Redesigning a minibinder against an integrase catalytic domain

The target was an integrase catalytic domain-containing protein from Lactobacillaceae.

Target sequence: MGDFELDTVVGPRGHSKAVLLTLIDRKSRFLWAYRLKDRTTATVNEALTKFLTTFNGPVHSFTVDRGTEFSGLVSLESQYGIKTYYCHAYTPAERGSNERFNRNLRYFYPKGTRFEHISAQDLTTTLLQINQRPLKILDWQTPYQVMLTNLSKNSD

Starting minibinder: MSVDQATIKLIASLLAIFADDDDYELYDDIAKGSSSFEEYISALKKNGFDEDDLDAVRFAYDVLERARQ

All structures and binding effects described here were computed rather than measured.

The first design combined Asp28Leu + Ala67Leu, in the binder's second and fourth helices. The starting parent could not be placed reliably on the target, so neither old residue had known partners. The pair was predicted to be unfavorable for binding. Placement remained uncertain, leaving the loss unexplained.

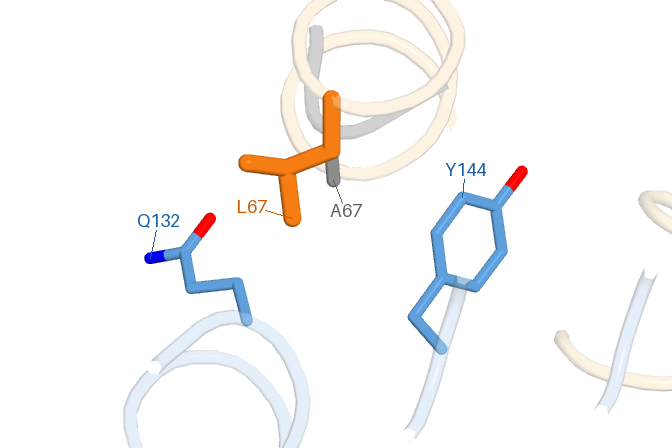
Ala67Leu near the target's Gln132 and Tyr144, with the old side chain gray, the new one orange and target residues blue. Only one of the repeated predictions is pictured each time, with dashes for its possible hydrogen bonds; the text goes by what most predictions agree on, which may be fewer bonds.

Phe18Trp enlarged an aromatic residue in the first helix whose partners were also unknown. The variant behaved as a binder equivalent to the parent in the prediction. Trp18 rested against the target's Arg35, Ala120 and Leu123, but brought no clear advantage.

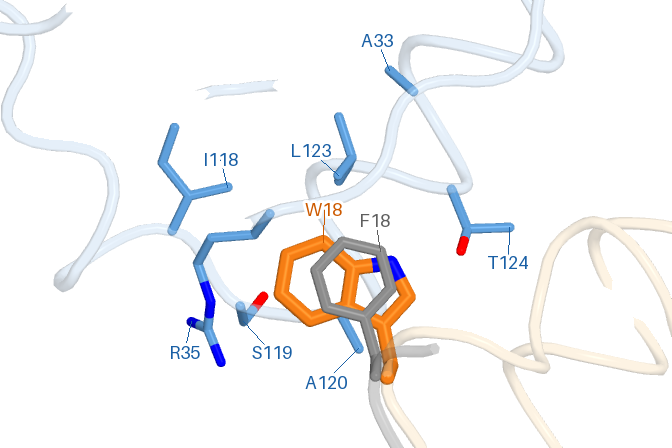
Phe18Trp beside the target's Arg35, Ala120 and Leu123.

Arg68Ala removed a long, charged side chain with no assignable contacts from the fourth helix. The model indicated essentially unaltered binding. Ala68 lay against the target's Tyr144, and the arginine seemed dispensable.

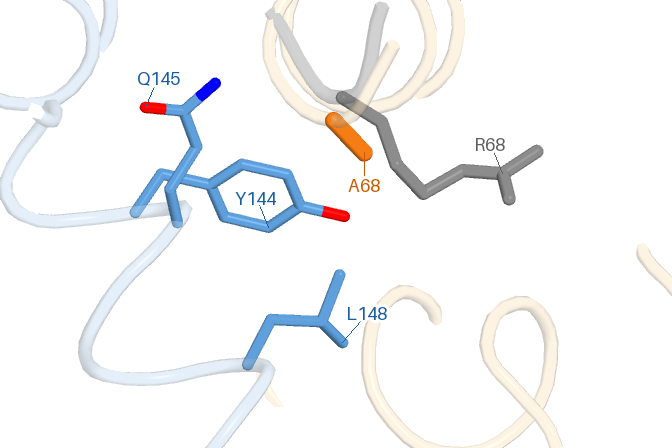
Arg68Ala near the target's Tyr144, Gln145 and Leu148.

Phe18Tyr + Asp21Leu + Val63Leu + Ala67Glu altered the first, second and fourth helices, again without known partners. Introducing them lowered the predicted affinity. No dependable binding geometry emerged, and no single replacement could be blamed.

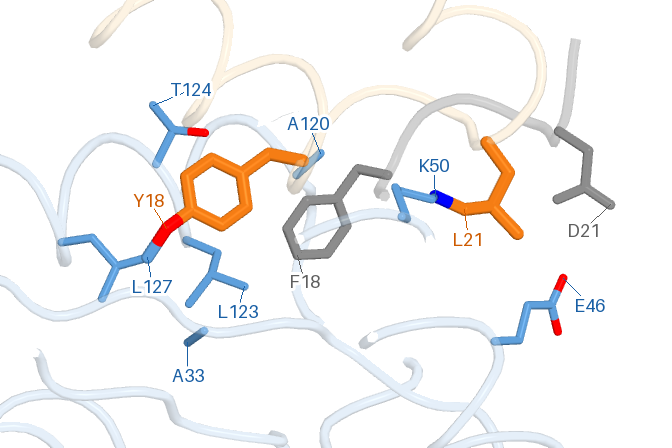
Phe18Tyr and Asp21Leu with the target's Glu46, Lys50, Ala120 and Leu123.

Leu15Arg + Phe18Gln made two hydrophobic positions in the first helix polar. In the model, the binder was no more or less sticky. With both parent and variant poorly placed, this said little about either position.

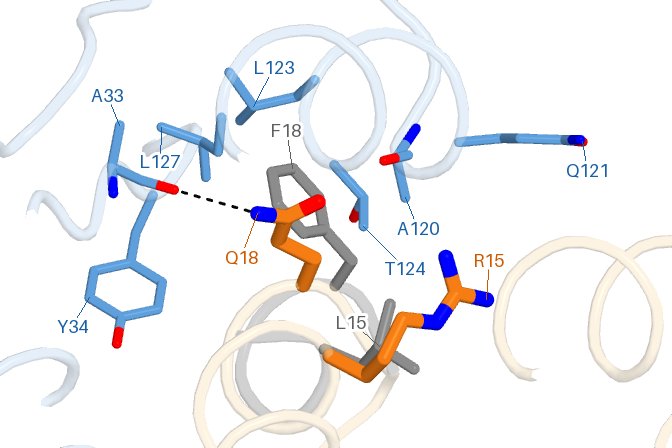
Leu15Arg and Phe18Gln near the target's Tyr34, Ala120 and Thr124.

Leu10Tyr + Ile17Val enlarged one side chain in the first helix and shortened another, neither with established contacts. The combination was computed to be unfavorable for binding. The variant's position stayed too uncertain to show why.

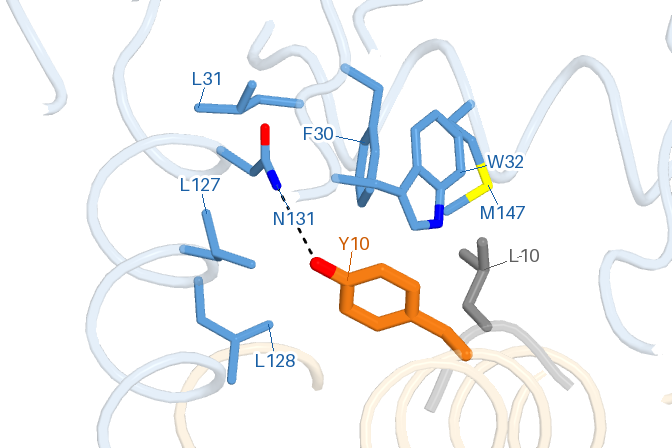
Leu10Tyr among the target's Phe30, Trp32 and Met147.

Phe59Glu exchanged a ring in the fourth helix for an acid. The modelled variant behaved much like the parent. There was no trustworthy interface to compare before or after.

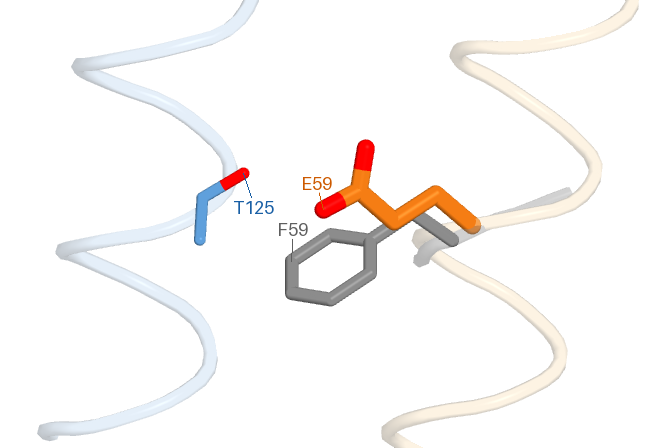
Phe59Glu beside the target's Thr125.

Leu14Glu + Asp28Ala + Ala56Tyr + Val63Ala changed size or charge across three helices of the same unplaced parent. The model reported impaired binding. The variant also failed to settle, so contacts offered no explanation.

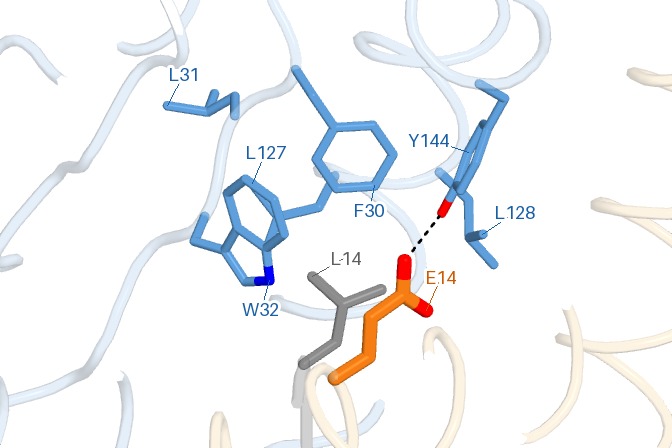
Leu14Glu near the target's Phe30, Trp32 and Leu127.

Ile17Gly removed a side chain late in the first helix, where no partners had been established. Introducing it raised the predicted affinity, and this design became the parent. The binder now had a defined position, with Gly17 just grazing the target's Tyr34 and Lys50. Glycine usually weakens a helix, but here it probably made room for a close approach that a branched side chain obstructed.

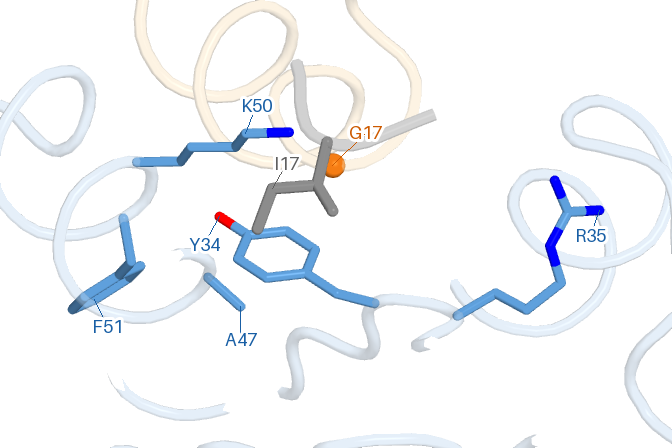
Ile17Gly beside the target's Tyr34, Arg35 and Lys50.

Next came Ala6Ile + Asp28Ala. In the first helix, Ala6 only brushed the target's Leu148, Leu151 and Ser152, while Asp28 leaned on the target's Thr54. The pair rendered the binder stickier in the model, and both were carried forward. Ile6 sat firmly against the same helical patch and Ala28 kept its contact, although binder Leu10 lost the target's Phe30. Fuller hydrophobic contact and the removal of a charge beside Thr54 could each have helped.

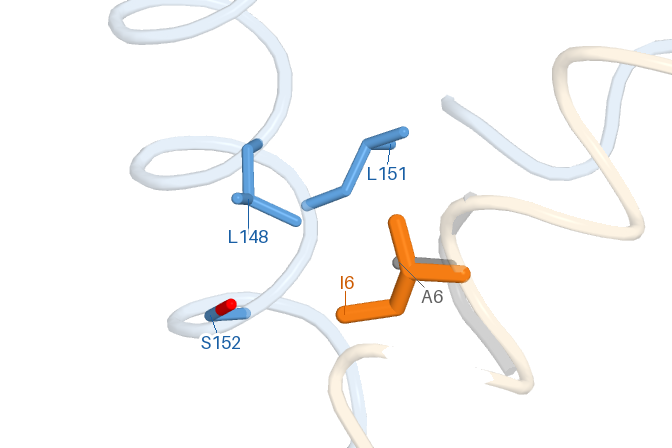
Ala6Ile against the target's Leu148, Leu151 and Ser152.

Leu10Met + Leu15Phe changed two leucines in the first helix. Leu10 touched the target's Phe55, Tyr144, Met147 and Leu151, and Leu15 met its Thr124. The pair was predicted to be neutral for binding, so the parent stayed. Met10 reached Phe30 and Trp32 but left Tyr144, while Phe15 remained on Thr124. Backbone hydrogen bonds appeared elsewhere, and binder Tyr24 lost the target's Thr54. Gains and losses apparently balanced.

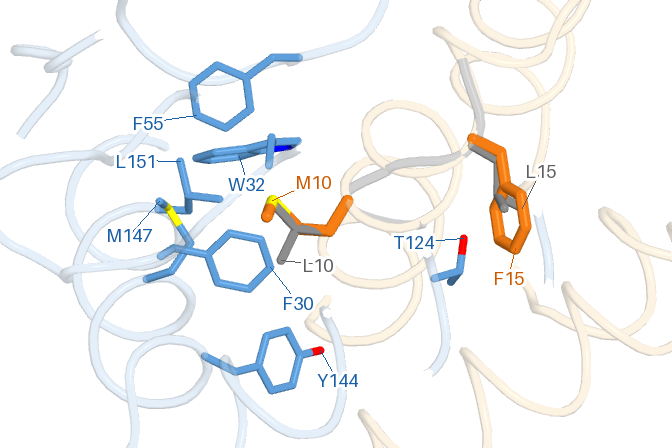
Leu10Met and Leu15Phe with the target's Phe30, Trp32, Thr124 and Met147.

Thr7Ile + Lys9Asn + Lys32Arg + Arg68Ala followed. Thr7 hydrogen-bonded to the target's Tyr144, Lys9 touched its Asn56, and Arg68 lay along its Tyr144 and Leu148. Lys32, in the second helix, had no lasting partner. The variant behaved as an improved binder in the prediction and became the parent.

Asn9 kept its contact, while Ile7 and Ala68 made only glancing ones. Arg32 hydrogen-bonded to the backbone of the target's Thr53, and binder Leu64 gained a backbone hydrogen bond to Tyr144. These bonds may have outweighed the losses, including contacts at binder Val3 and Ala67, but no replacement could take sole credit.

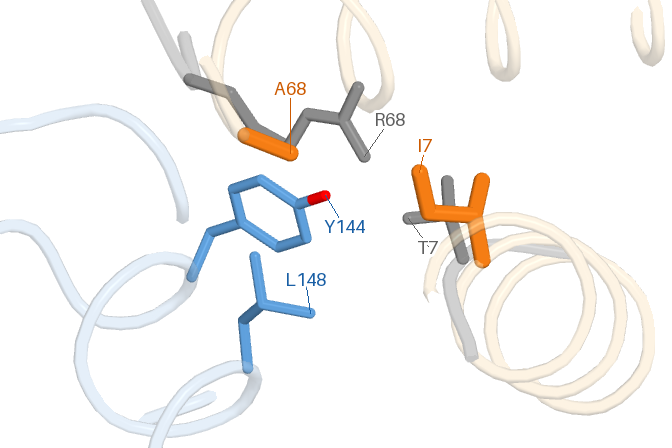
Thr7Ile and Arg68Ala near the target's Tyr144 and Leu148.

Tyr24Asn + Arg32Tyr altered the second helix, where Tyr24 rested on the target's Lys50 and Thr53, and Arg32 bonded to the Thr53 backbone. The model indicated impaired binding. Neither new residue held a steady contact, and binder Phe18 lost the target's Ser119. The helix had probably lost some of its grip.

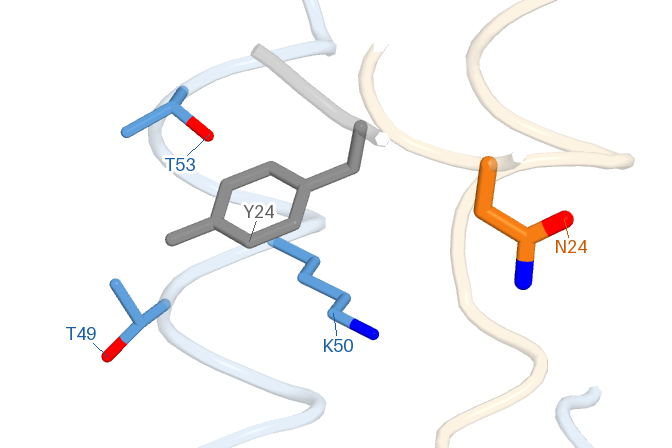
Tyr24Asn near the target's Thr49, Lys50 and Thr53.

In Phe18Leu + Ala56Trp, the old phenylalanine spanned the target's Arg35, Ser119, Ala120 and Leu123, while Ala56, in the fourth helix, had no consistent partner. Introducing the pair left predicted affinity about the same, and neither was kept. Leu18 retained only Ala120, but Trp56 lay against the target's Gln121 and Thr124 and hydrogen-bonded to Thr125. The added surface may have compensated for the lost ring.

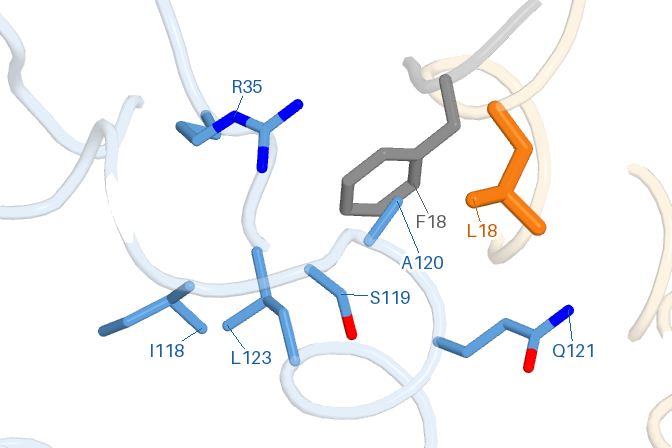
Phe18Leu beside the target's Arg35, Ser119, Ala120 and Leu123.

Phe18Ile + Leu64Arg replaced that ring again, along with a leucine in the fourth helix that touched the target's Leu128 and Tyr144. The modelled binder became far less sticky. Ile18 kept only Ala120 and Leu123. Arg64 merely skimmed the target's Leu148, having lost both the hydrophobic contacts and the backbone bond to Tyr144. A charge probably suited this greasy site poorly, though Ile18 may have shared the blame.

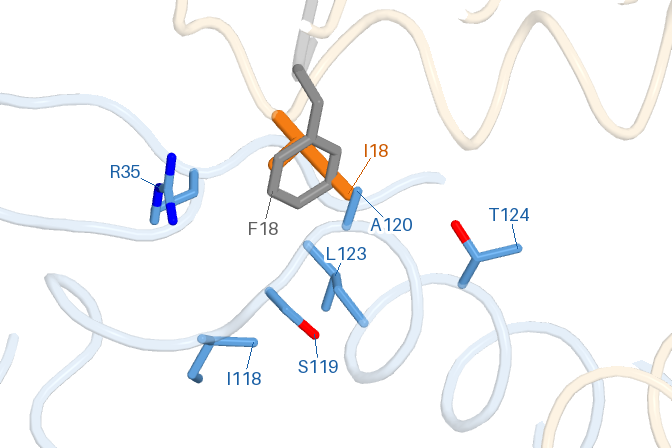
Phe18Ile near the target's Arg35, Ala120 and Leu123.

Tyr24Val shortened the side chain lying on the target's Lys50 and Thr53. This replacement was predicted to be favorable for binding and was carried forward. Val24 kept Lys50, and binder Ala16 gained contact with the target's Tyr34. A compact nonpolar group perhaps let the binder settle closer while still meeting lysine's hydrocarbon stem, which the earlier asparagine had not done.

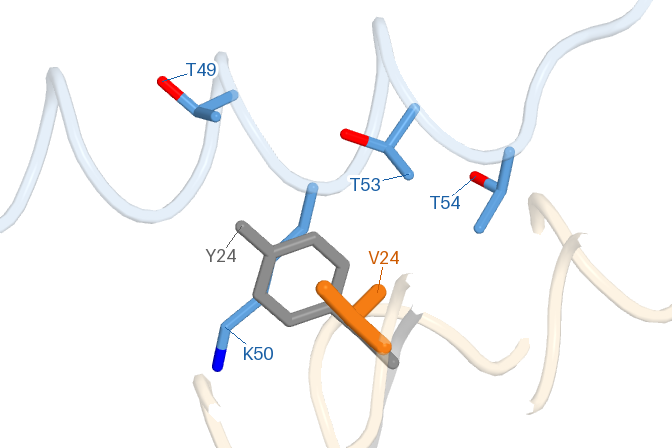
Tyr24Val beside the target's Lys50 and Thr53.

Leu14Arg + Glu65Lys added positive charge to the first and fourth helices. Leu14 nestled against Phe30 and Trp32 on a target strand, whereas Glu65 scarcely reached the target's Tyr144. The variant behaved as a severely compromised binder in the model. Lys65 remained peripheral, but Arg14 shifted to the target's Leu127 and Leu128, and binder Ala16 and Phe18 lost contacts. Putting a charge among hydrophobic residues was the likelier cause.

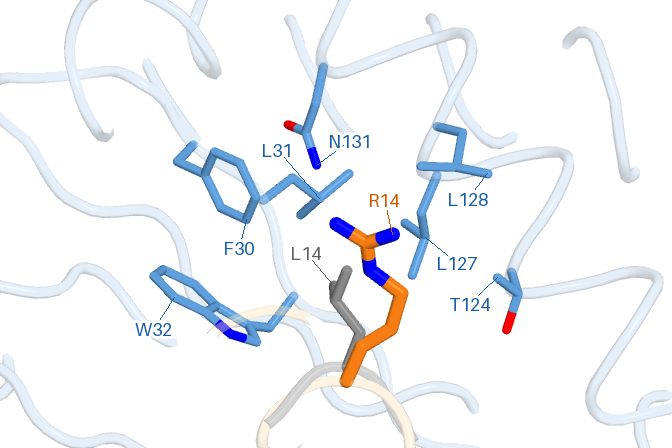
Leu14Arg among the target's Phe30, Trp32, Leu127 and Leu128.

Met1Gln + Leu14Phe + Ala16Tyr + Phe18Trp changed the binder's tip and enlarged three residues in the first helix. Met1 brushed the target's Asn56 and Ser155, and Ala16 fitted against its Tyr34, Lys50 and Thr54. Leu14 and Phe18 had their usual partners. The model reported greatly impaired binding. Gln1 stayed marginal and Phe14 added the target's Leu127, but Tyr16 kept only Thr54 and Trp18 lost all steady contact. The combined bulk probably unseated that end of the helix.

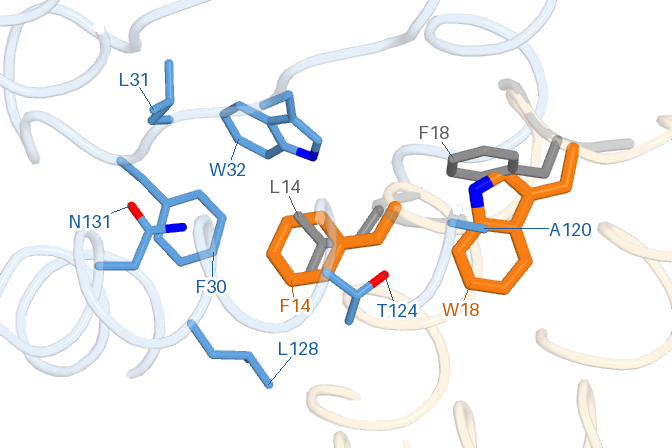
Leu14Phe and Phe18Trp with the target's Phe30, Trp32, Ala120 and Thr124.

The best design was therefore the one carrying Ala6Ile + Thr7Ile + Lys9Asn + Ile17Gly + Tyr24Val + Asp28Ala + Lys32Arg + Arg68Ala. It was predicted to bind far better than the starting design, with a confidently modelled interface.

Final sequence: MSVDQIIINLIASLLAGFADDDDVELYADIARGSSSFEEYISALKKNGFDEDDLDAVRFAYDVLERAAQ

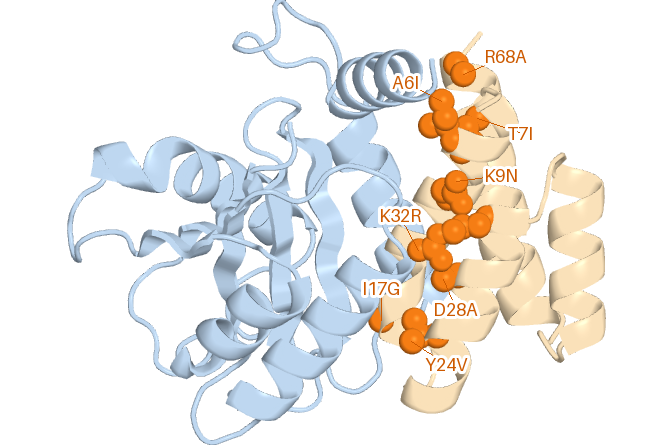
The final complex, with the target pale blue, the binder pale orange and side chains that differ from the start as orange spheres.

The predictions favored a closely seated first helix with hydrophobic anchors. Binder Ile6 and Leu10 covered the target surface around Met147, Leu148 and Leu151, Leu14 met Phe30 and Trp32, and Phe18 reached Arg35, Ala120 and Leu123. Between them, binder Ser13 hydrogen-bonded to the target's Trp32 and Tyr34, while small residues at 16 and 17 appeared to allow a close fit.

In the second helix, the model favored compact nonpolar side chains at 24 and 28, facing the target's Lys50, Thr53 and Thr54. Binder Asp21 formed a salt bridge with Lys50, despite the target's like-charged Glu46 nearby, and binder Arg32 reached the Thr53 backbone. The fourth helix offered hydrophobic Phe59, Val63 and Leu64 to the target's Leu128, with Leu64 also holding Tyr144.

The predictions argued against restoring bulk at binder position 17. Less certainly, because the replacements came in groups, they also disfavored charges at 14 and 64, crowding positions 14, 16 and 18 with larger rings, and giving up the contacts at 24 and 32 together.